Client: The target is a predicted excinuclease from Mycoplasmatota, possibly just one domain of it: MKVFDEDGFLDLRHEMNFSKKDIFKGVYIIWNKTKNLYYVGQSKNVNKRIFRDHFNNNDVKNIIFAKDWWNGDDFYYKTIECETKDELDSLEKELIEKYNSFVSGYNKTGGNV

The starting minibinder is: QSEDELTEEEYRAELRPKLRNSMIKHRDYFKEHASPEELAKILAGVKKYFPFVYDDIKEILSQ

Folding the sequences together gives this model.
């Protein structure tokens, strides 16, 4: 049974118990509720990105939340399906600003590149 | 693209080494900074959500 909070976020650890088979392009948000810190990203396959790619050795270094995650902080996630690259870029930028995920979050590559 | 549609068993097999490597990378941090209570909470969470790596993570944290 999926668990939602008020904004449609799902419990990340609970959902990590299941192989995600739906393939879609979109923007995703990872939320550390304990610290109120966010990560925003985009992918042509958001479920693979969230549940498989971010755990690659190189991505573990880029996802600075690994310490918080192992420490047991309450992590949630949400995905938003998009159709075009312009939609992905616009929504990602909007959500990075909305959640302040670059300055007060986990986004390292947002505006610094 | 069928390789992106993993069974539960295939998914766990892919995830296991990734979780091991992540804890190995952060082991020294947790051994230096985590209280015994915090370490117990880490292991309890692993046992609850990822039992297939529990023995691995417990051994890594004991080293």
């Amino acid at each position: 049974m999926k668990v939602f909070d008020e904004d449609g976020f799902l419990d990340l650890r609970h959902e990590m118990n299941f192989s995600k088979k739906d393939i879609f392009k979109g923007v995703y948000i990872i939320w550390n509720k304990t610290k109120n810190l966010y990560y925003v990203g985009q992918s042509k396959n958001v479920n693979k990105r969230i549940f498989r790619d971010h755990f690659n050795n190189n991505d573990v270094k880029n996802i600075i939340f690994a310490k918080d995650w192992w420490n047991g902080d309450d992590f949630y996630y949400k995905t938003i399906e998009c159709e075009t690259k312009d939609e992905l870029d616009s929504l990602e930028k909007e959500l990075i600003e909305k959640y302040n995920s670059f300055v007060s979050g986990y986004n390292k590559t947002g505006g610094n590149v | 693209q069928s390789e992106d549609e993993l069974t539960e068993e295939e998914y766990r097999a892919e995830l296991r080494p990734k979780l091991r490597n992540s804890m190995i990378k952060h082991r020294d941090y947790f051994k230096e900074h985590a209280s015994p209570e915090e370490l117990a909470k880490i292991l309890a969470g692993v046992k609850k959500y990822f039992p297939f790596v529990y023995d691995d993570i417990k051994e890594i944290l004991s080293q």

Consultant: Every structure and binding outcome here is computed rather than measured.

Client: The first trial is Lys18Phe + Leu19Gln, in the binder's first helix. What do the old residues touch, and how does it fare?

Consultant: Lys18 hydrogen-bonds to target Asn56 and the Arg52 backbone, and lies against Phe55. Leu19 rests on target Phe55, Trp69 and Trp70. The variant is predicted to bind far worse than the start, which stays the reference, our best design so far. No reliable pose emerges. Polar glutamine probably suits that aromatic patch poorly, though either change could be responsible.

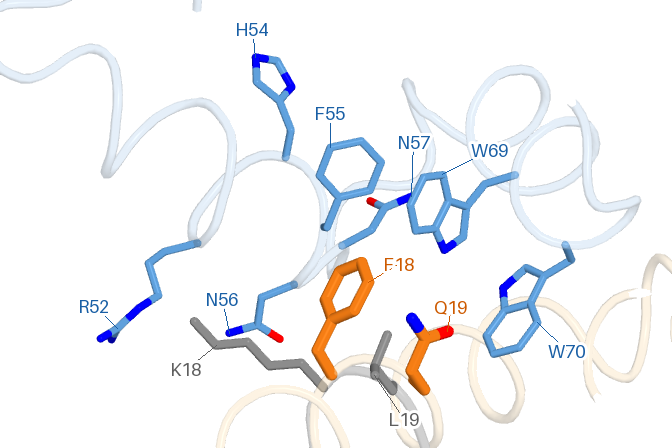
Lys18Phe + Leu19Gln near target Arg52, Phe55, Trp69 and Trp70, with old side chains gray, new ones orange and target residues blue. These views use one predicted model apiece and draw its polar contacts as dashes; the description keeps to bonds found in a majority of the models.

Client: What about Glu8Asp + Tyr29Phe + Tyr49Arg?

Consultant: Glu8 forms a salt bridge with target Lys21, touches Phe18 and hydrogen-bonds to the Ser19 backbone. Tyr29 leans on target Lys67, and Tyr49, in the second helix, on target Arg13. This comes out far behind in the prediction, with no dependable placement. Arginine might repel Arg13, and the shorter aspartate might fall short of its partners.

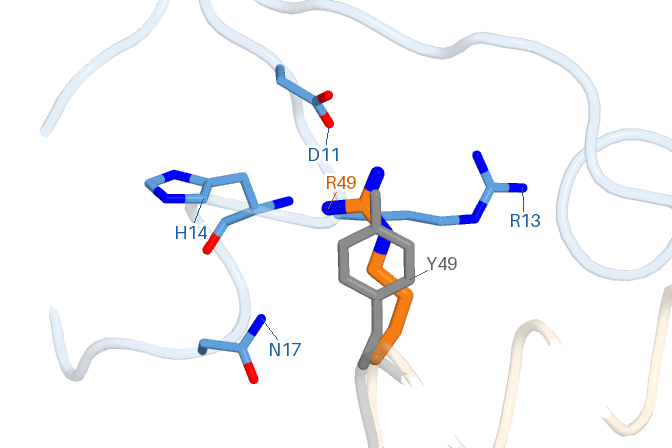
Tyr49Arg, overlaid on the reference pose, near target Asp11, Arg13, His14 and Asn17.

Client: Next is Lys18Leu + Phe30His.

Consultant: Lys18 has its hydrogen bonds to target Arg52 and Asn56, while Phe30 covers target Lys67 and Trp70. The pair is predicted to bind worse. Leu18 lies against target Arg52 and Phe55 without those bonds. His30 keeps Trp70 and hydrogen-bonds to target Asn71, but leaves Lys67. Binder Asp4 also loses its salt bridge to target Arg52. The new contacts apparently fail to offset the losses.

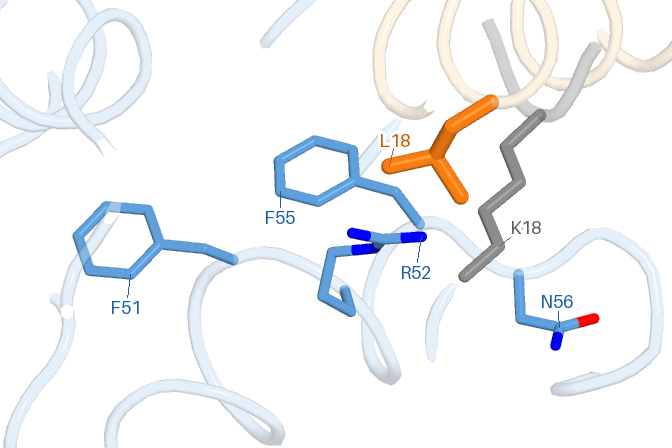
Lys18Leu beside target Phe51, Arg52, Phe55 and Asn56.

Client: And Arg12Ile + Lys18Glu + Phe50Trp?

Consultant: Arg12 hydrogen-bonds to the backbone of target Asn17, and Lys18 sits by target Arg52 and Phe55. Phe50, in a binder loop, nestles against target Arg13, Met16 and Trp69. Predicted binding is much worse, and the pose is uncertain. Isoleucine cannot make arginine's side-chain bond, and tryptophan may crowd its site, but no single cause is isolated.

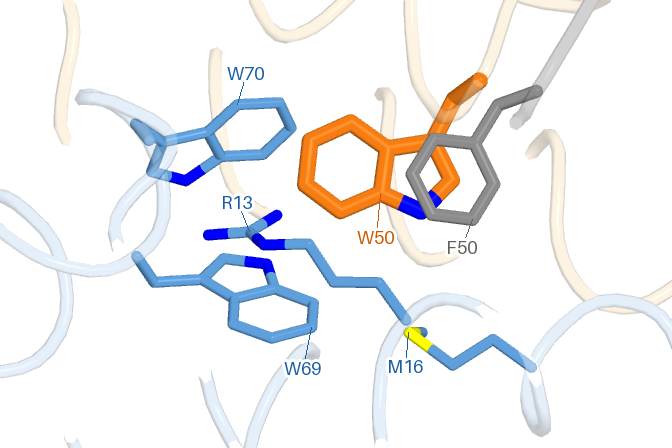
Phe50Trp among target Arg13, Met16, Trp69 and Trp70.

Client: How does Asp4Glu + Tyr49Phe do?

Consultant: Asp4 pairs with target Arg52 and touches Ile23, while Tyr49 rests on target Arg13. The prediction puts this far behind. Glu4 only grazes target Lys21, Phe49 keeps Arg13, and binder Lys18 loses its bond to target Asn56. Those polar losses may contribute, but they hardly explain so large a drop.

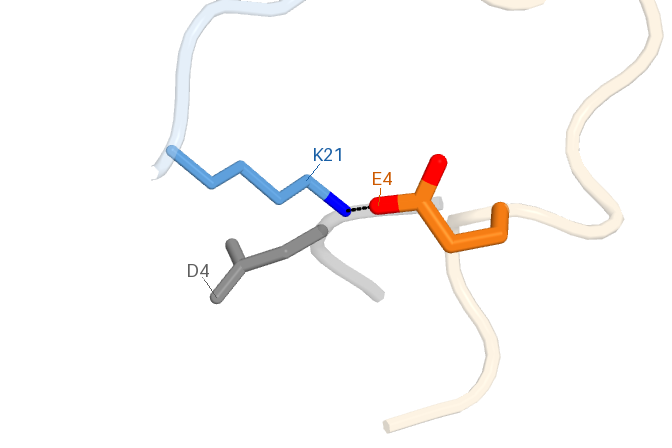
Asp4Glu near target Lys21, with the old binder overlaid on the new pose.

Client: What happens with Leu6Ile + Lys18Arg + Met23Ile?

Consultant: Leu6 touches target Arg52 and bonds through its backbone to Ser19. Lys18 bonds to that same arginine's backbone, and Met23 lies on target Trp70. The variant is predicted to bind far worse. Ile6 touches only Ser19, and Ile23 keeps Trp70. Arg18 bonds to the target Phe51 backbone but brings its positive charge close to Arg52, a plausible penalty.

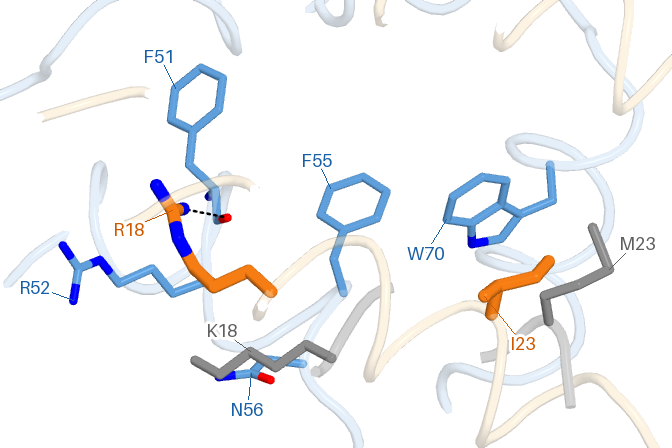
Lys18Arg + Met23Ile near target Phe51, Arg52, Phe55 and Trp70.

Client: Now Tyr11Phe + Lys18Met + Tyr49Arg.

Consultant: Tyr11 hydrogen-bonds to the target Met16 backbone and touches Phe18, Ser19 and Arg52. Lys18 lies across target Phe55, and Tyr49 against Arg13. This set falls far behind in the prediction, without a trustworthy pose. Phenylalanine lacks tyrosine's hydrogen-bonding hydroxyl, and arginine again faces target Arg13, so either might be costly.

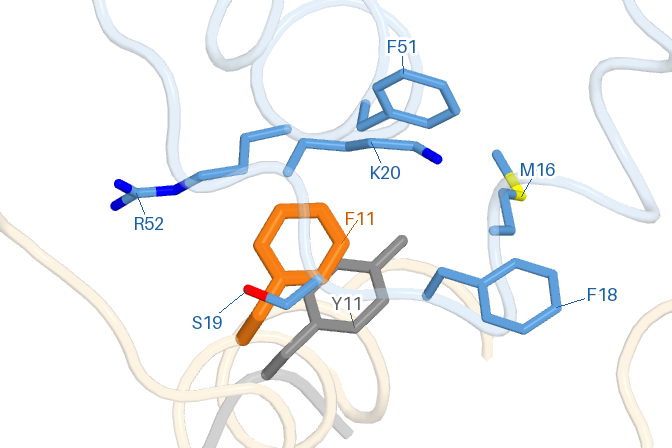
Tyr11Phe beside target Met16, Phe18, Ser19 and Arg52.

Client: What of Glu3Lys + Leu6Pro, near the binder's N-terminus?

Consultant: Glu3 just brushes target Arg52, and Leu6 touches it while making a backbone bond to Ser19. The model predicts worse binding. Lys3 finds no lasting partner, Pro6 only skims Ser19, and binder Asp4 loses its salt bridge. Proline has no backbone hydrogen to donate and may disturb this end of the helix.

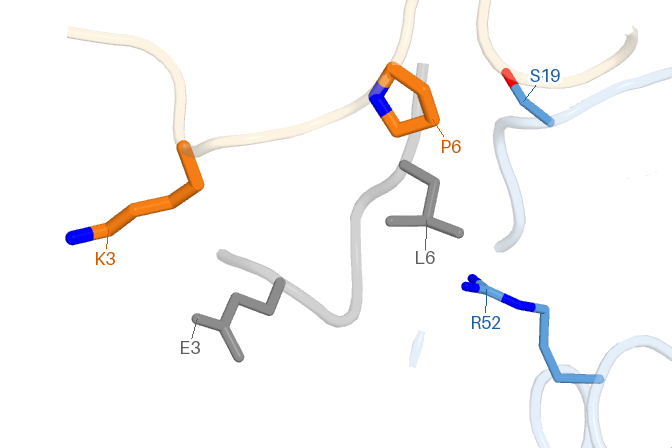
Glu3Lys + Leu6Pro near target Ser19 and Arg52.

Client: Then comes Lys18Met + Ser22Asn.

Consultant: Lys18 bonds to target Arg52 and Asn56, and Ser22 touches and hydrogen-bonds to target Trp70. This pair comes out ahead in the prediction and becomes the reference. Met18 lies along target Arg52 and Phe55. Asn22 keeps the Trp70 bond and adds one to the Phe55 backbone, although binder Asp4 and Leu6 lose their hold on Arg52. Asparagine's amide likely helps by bridging separate parts of the target. Methionine also removes a like charge near Arg52, but so did earlier losing variants, and neither change earns the credit alone.

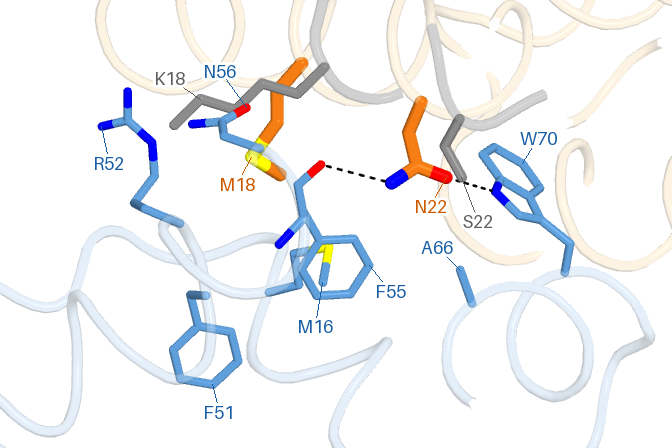
Lys18Met + Ser22Asn near target Arg52, Phe55, Asn56 and Trp70.

Client: From there, what does Leu15Asn + Tyr49Phe do?

Consultant: In the reference, Leu15 rests on target Met16. Tyr49 touches target Arg13 and bonds through its backbone to Asn17. The variant is predicted to bind much worse and has no convincing pose. Asparagine is probably a poor partner for greasy methionine, though both trials containing Phe49 have also done badly.

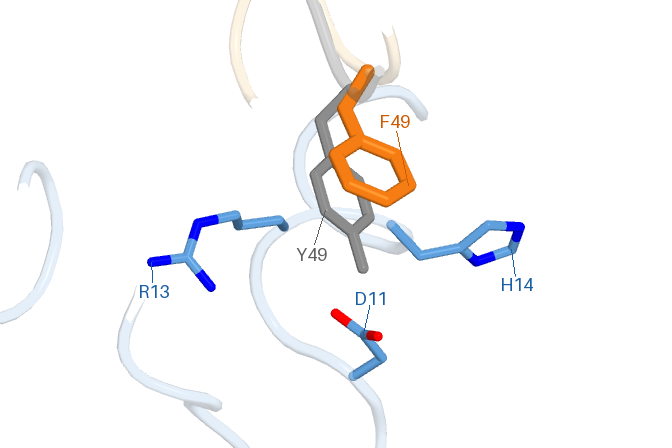
Tyr49Phe, overlaid on the reference pose, beside target Asp11, Arg13 and His14.

Client: How about Thr7Asp + Lys41Thr + Ile57Tyr?

Consultant: Thr7 has no regular target partner, and Lys41, in the second helix, grazes target Asn71. Ile57 reaches target Trp70 from the third helix. In the prediction this lands far behind, its placement unresolved. The bulkier tyrosine may upset the packing around Trp70, but that is a guess.

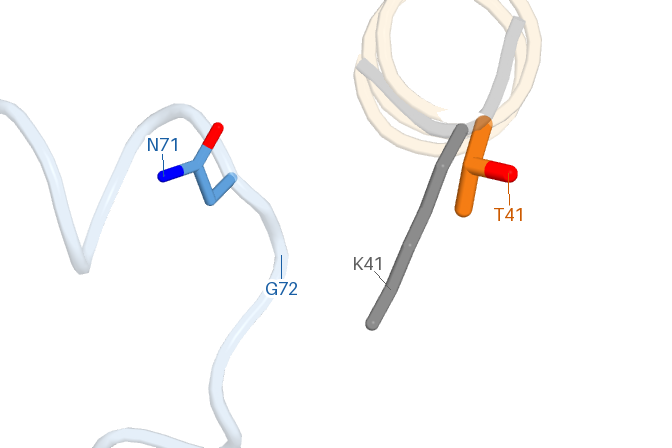
Lys41Thr, overlaid on the reference pose, near target Asn71 and Gly72.

Client: And Leu15Val + Asn22Trp + Tyr29Trp?

Consultant: Leu15 meets target Met16, Asn22 links the target's Phe55 backbone and Trp70, and Tyr29 lies on target Lys67. Much worse binding is predicted, with no settled pose. Tryptophan at 22 is probably too large to reproduce asparagine's bridge, and valine may shorten the reach to Met16.

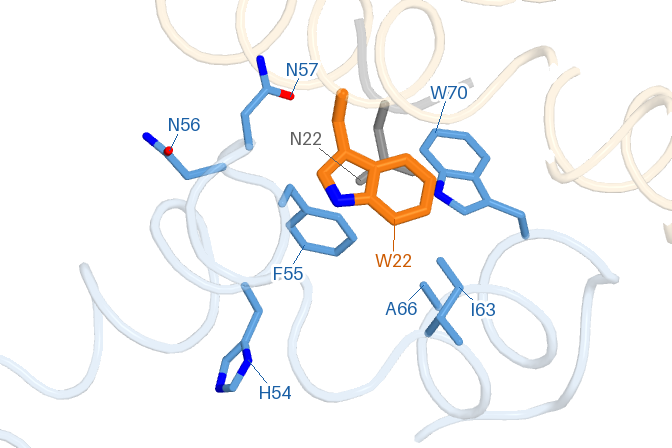
Asn22Trp among target Phe55, Asn57, Ile63, Ala66 and Trp70.

Client: Next, Tyr11Asn + Lys25Phe + His26Phe.

Consultant: Tyr11 spans the target from Met16 to Ser19, bonding to the Met16 backbone. Lys25 now hydrogen-bonds to target Asn58, and His26 touches target Ile63 and Ala66. The variant is predicted to bind better and takes over as the reference. Asn11 hydrogen-bonds to target Arg52 and the backbones of Met16 and Asn17. Phe25 settles on target Asn57 and Val60, while Phe26 covers Ile63, Ala66, Lys67 and Trp70. Richer hydrogen bonding and broader hydrophobic cover could both contribute.

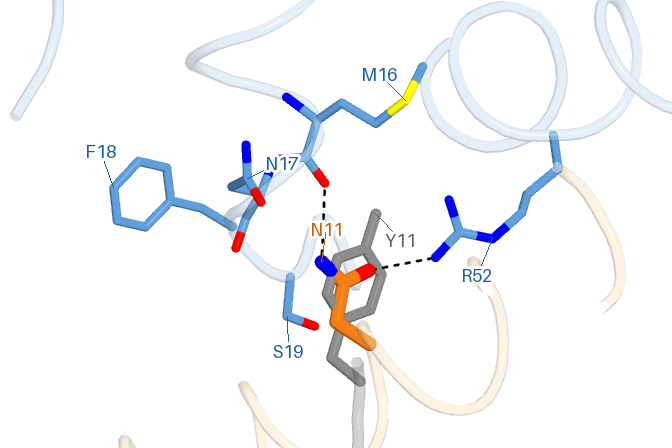
Tyr11Asn beside target Met16, Asn17, Ser19 and Arg52.

Client: What does Asn22Met + Phe26Trp give?

Consultant: Asn22 bridges target Phe55 and Trp70, and Phe26 covers the neighboring patch around Ala66. It comes out far behind in the prediction. Met22 touches target Phe55, Ala66, Trp69 and Trp70 but makes neither hydrogen bond. Trp26 keeps the same partners, while binder Leu19 slips off Trp70. Extra greasy contact seems a poor substitute for the polar bridge, though crowding by Trp26 may share the blame.

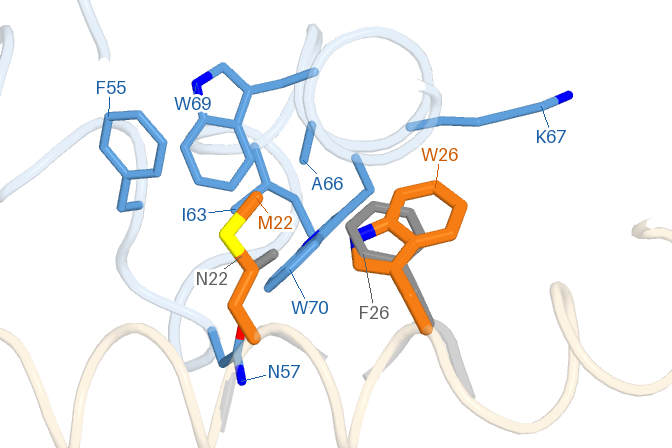
Asn22Met + Phe26Trp near target Phe55, Ile63, Ala66, Trp69 and Trp70.

Client: Now Met18Ile + Phe50Leu.

Consultant: Met18 lies on target Arg52 and Phe55, and Phe50 contacts target Arg13, Met16, Asn17 and Trp69. These changes are predicted to bind worse together than the reference does. Ile18 retains its partners, but Leu50 reaches only Met16 and Trp69. The smaller side chain may leave that site underfilled.

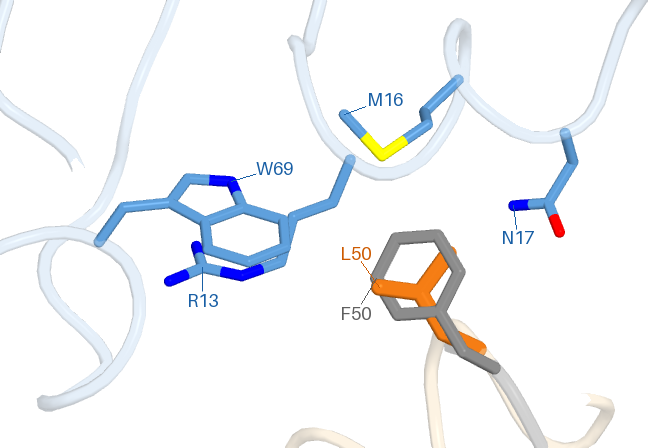
Phe50Leu among target Arg13, Met16, Asn17 and Trp69.

Client: How does Asn11Glu + Phe30Leu fare?

Consultant: Asn11 bonds to target Met16, Asn17 and Arg52, while Phe30 rests on target Lys67 and Trp70. The prediction places it far behind. Glu11 gains a salt bridge to Arg52 but gives up the backbone bonds, and Leu30 makes no persistent contact. An ion pair apparently cannot make up for losing both the amide's network and the ring's coverage.

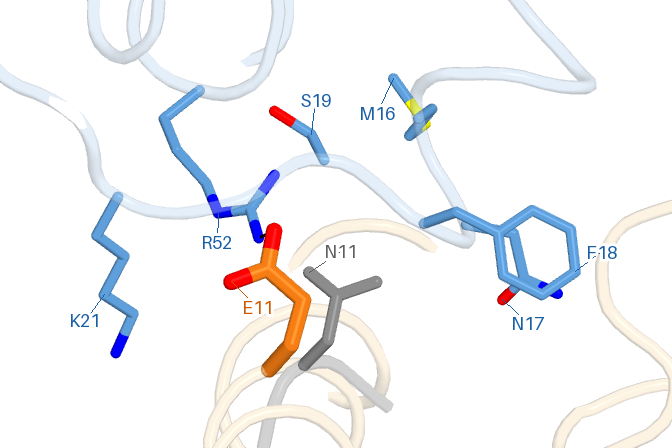
Asn11Glu near target Met16, Asn17, Ser19 and Arg52.

Client: What about Asp4Glu + Thr7Asn?

Consultant: By now Asp4 has no stable target contact, and Thr7 only brushes target Ser19. This variant is predicted to bind better, so it becomes the reference. Glu4 remains unengaged, Asn7 rests on target Lys21, and binder Glu8 picks up target Phe18. The helix may sit more snugly against that loop, though such modest shifts explain the gain only partly.

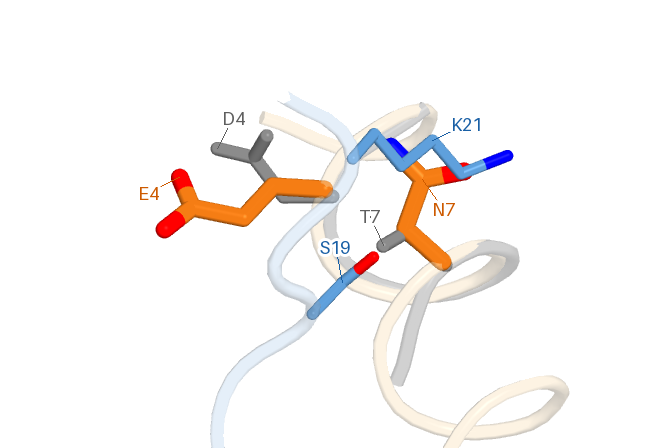
Asp4Glu + Thr7Asn near target Ser19 and Lys21.

Client: And Asn21Glu + Tyr49Glu?

Consultant: Asn21 makes glancing contact with target Asn57. Tyr49 lies on target Arg13, with a backbone bond to Asn17. The pair comes out behind in the prediction. Glu21 adds a backbone bond to Asn57, and Glu49 keeps the tyrosine's partners without forming a salt bridge to Arg13. The contacts don't explain the decline, though the ring may cover arginine better.

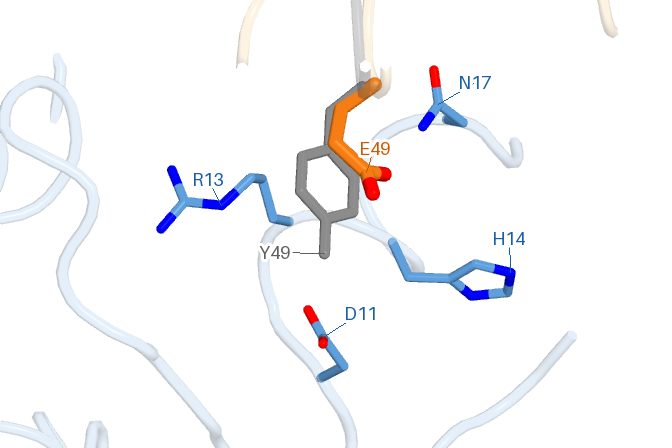
Tyr49Glu beside target Asp11, Arg13, His14 and Asn17.

Client: Which design is best overall?

Consultant: The one carrying Asp4Glu + Thr7Asn + Tyr11Asn + Lys18Met + Ser22Asn + Lys25Phe + His26Phe. It is predicted to bind far better than the start, with a confidently modelled interface.

Its sequence is: QSEEELNEEENRAELRPMLRNNMIFFRDYFKEHASPEELAKILAGVKKYFPFVYDDIKEILSQ

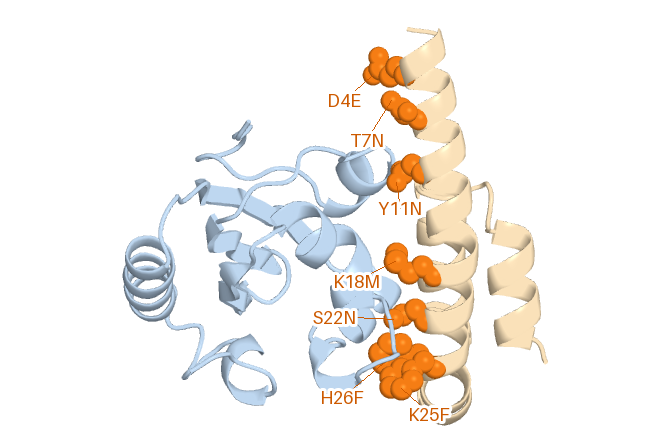
The final complex, with the target pale blue, the binder pale orange and side chains that differ from the start as orange spheres.

Client: So what does this target want from a binder?

Consultant: The predictions favor hydrophobic cover around target Trp70, supplied by binder Leu19, Met23, Phe26, Phe30, Ile42, Val46 and Ile57. They favor phenylalanine at binder 25 against target Val60, and at 50 against target Arg13, Met16 and Trp69. Binder Leu15 suits target Met16, uncharged Met18 suits target Arg52 and Phe55, and Tyr49 outlasts every replacement tried beside target Arg13.

Within that packing, they favor small amides that reach the target's backbone: binder Asn11 to Met16 and Asn17, and Asn22 to Phe55, with a further bond to Trp70. Binder Glu10 and Glu14 add salt bridges to target Lys21 and Arg52.

They disfavor arginine facing target Arg13 or Arg52, polar replacements at binder 15 or 19, smaller side chains at 30 or 50, and bulky hydrophobic ones at 22. Because every trial combines changes, these preferences are inferences from groups rather than isolated effects.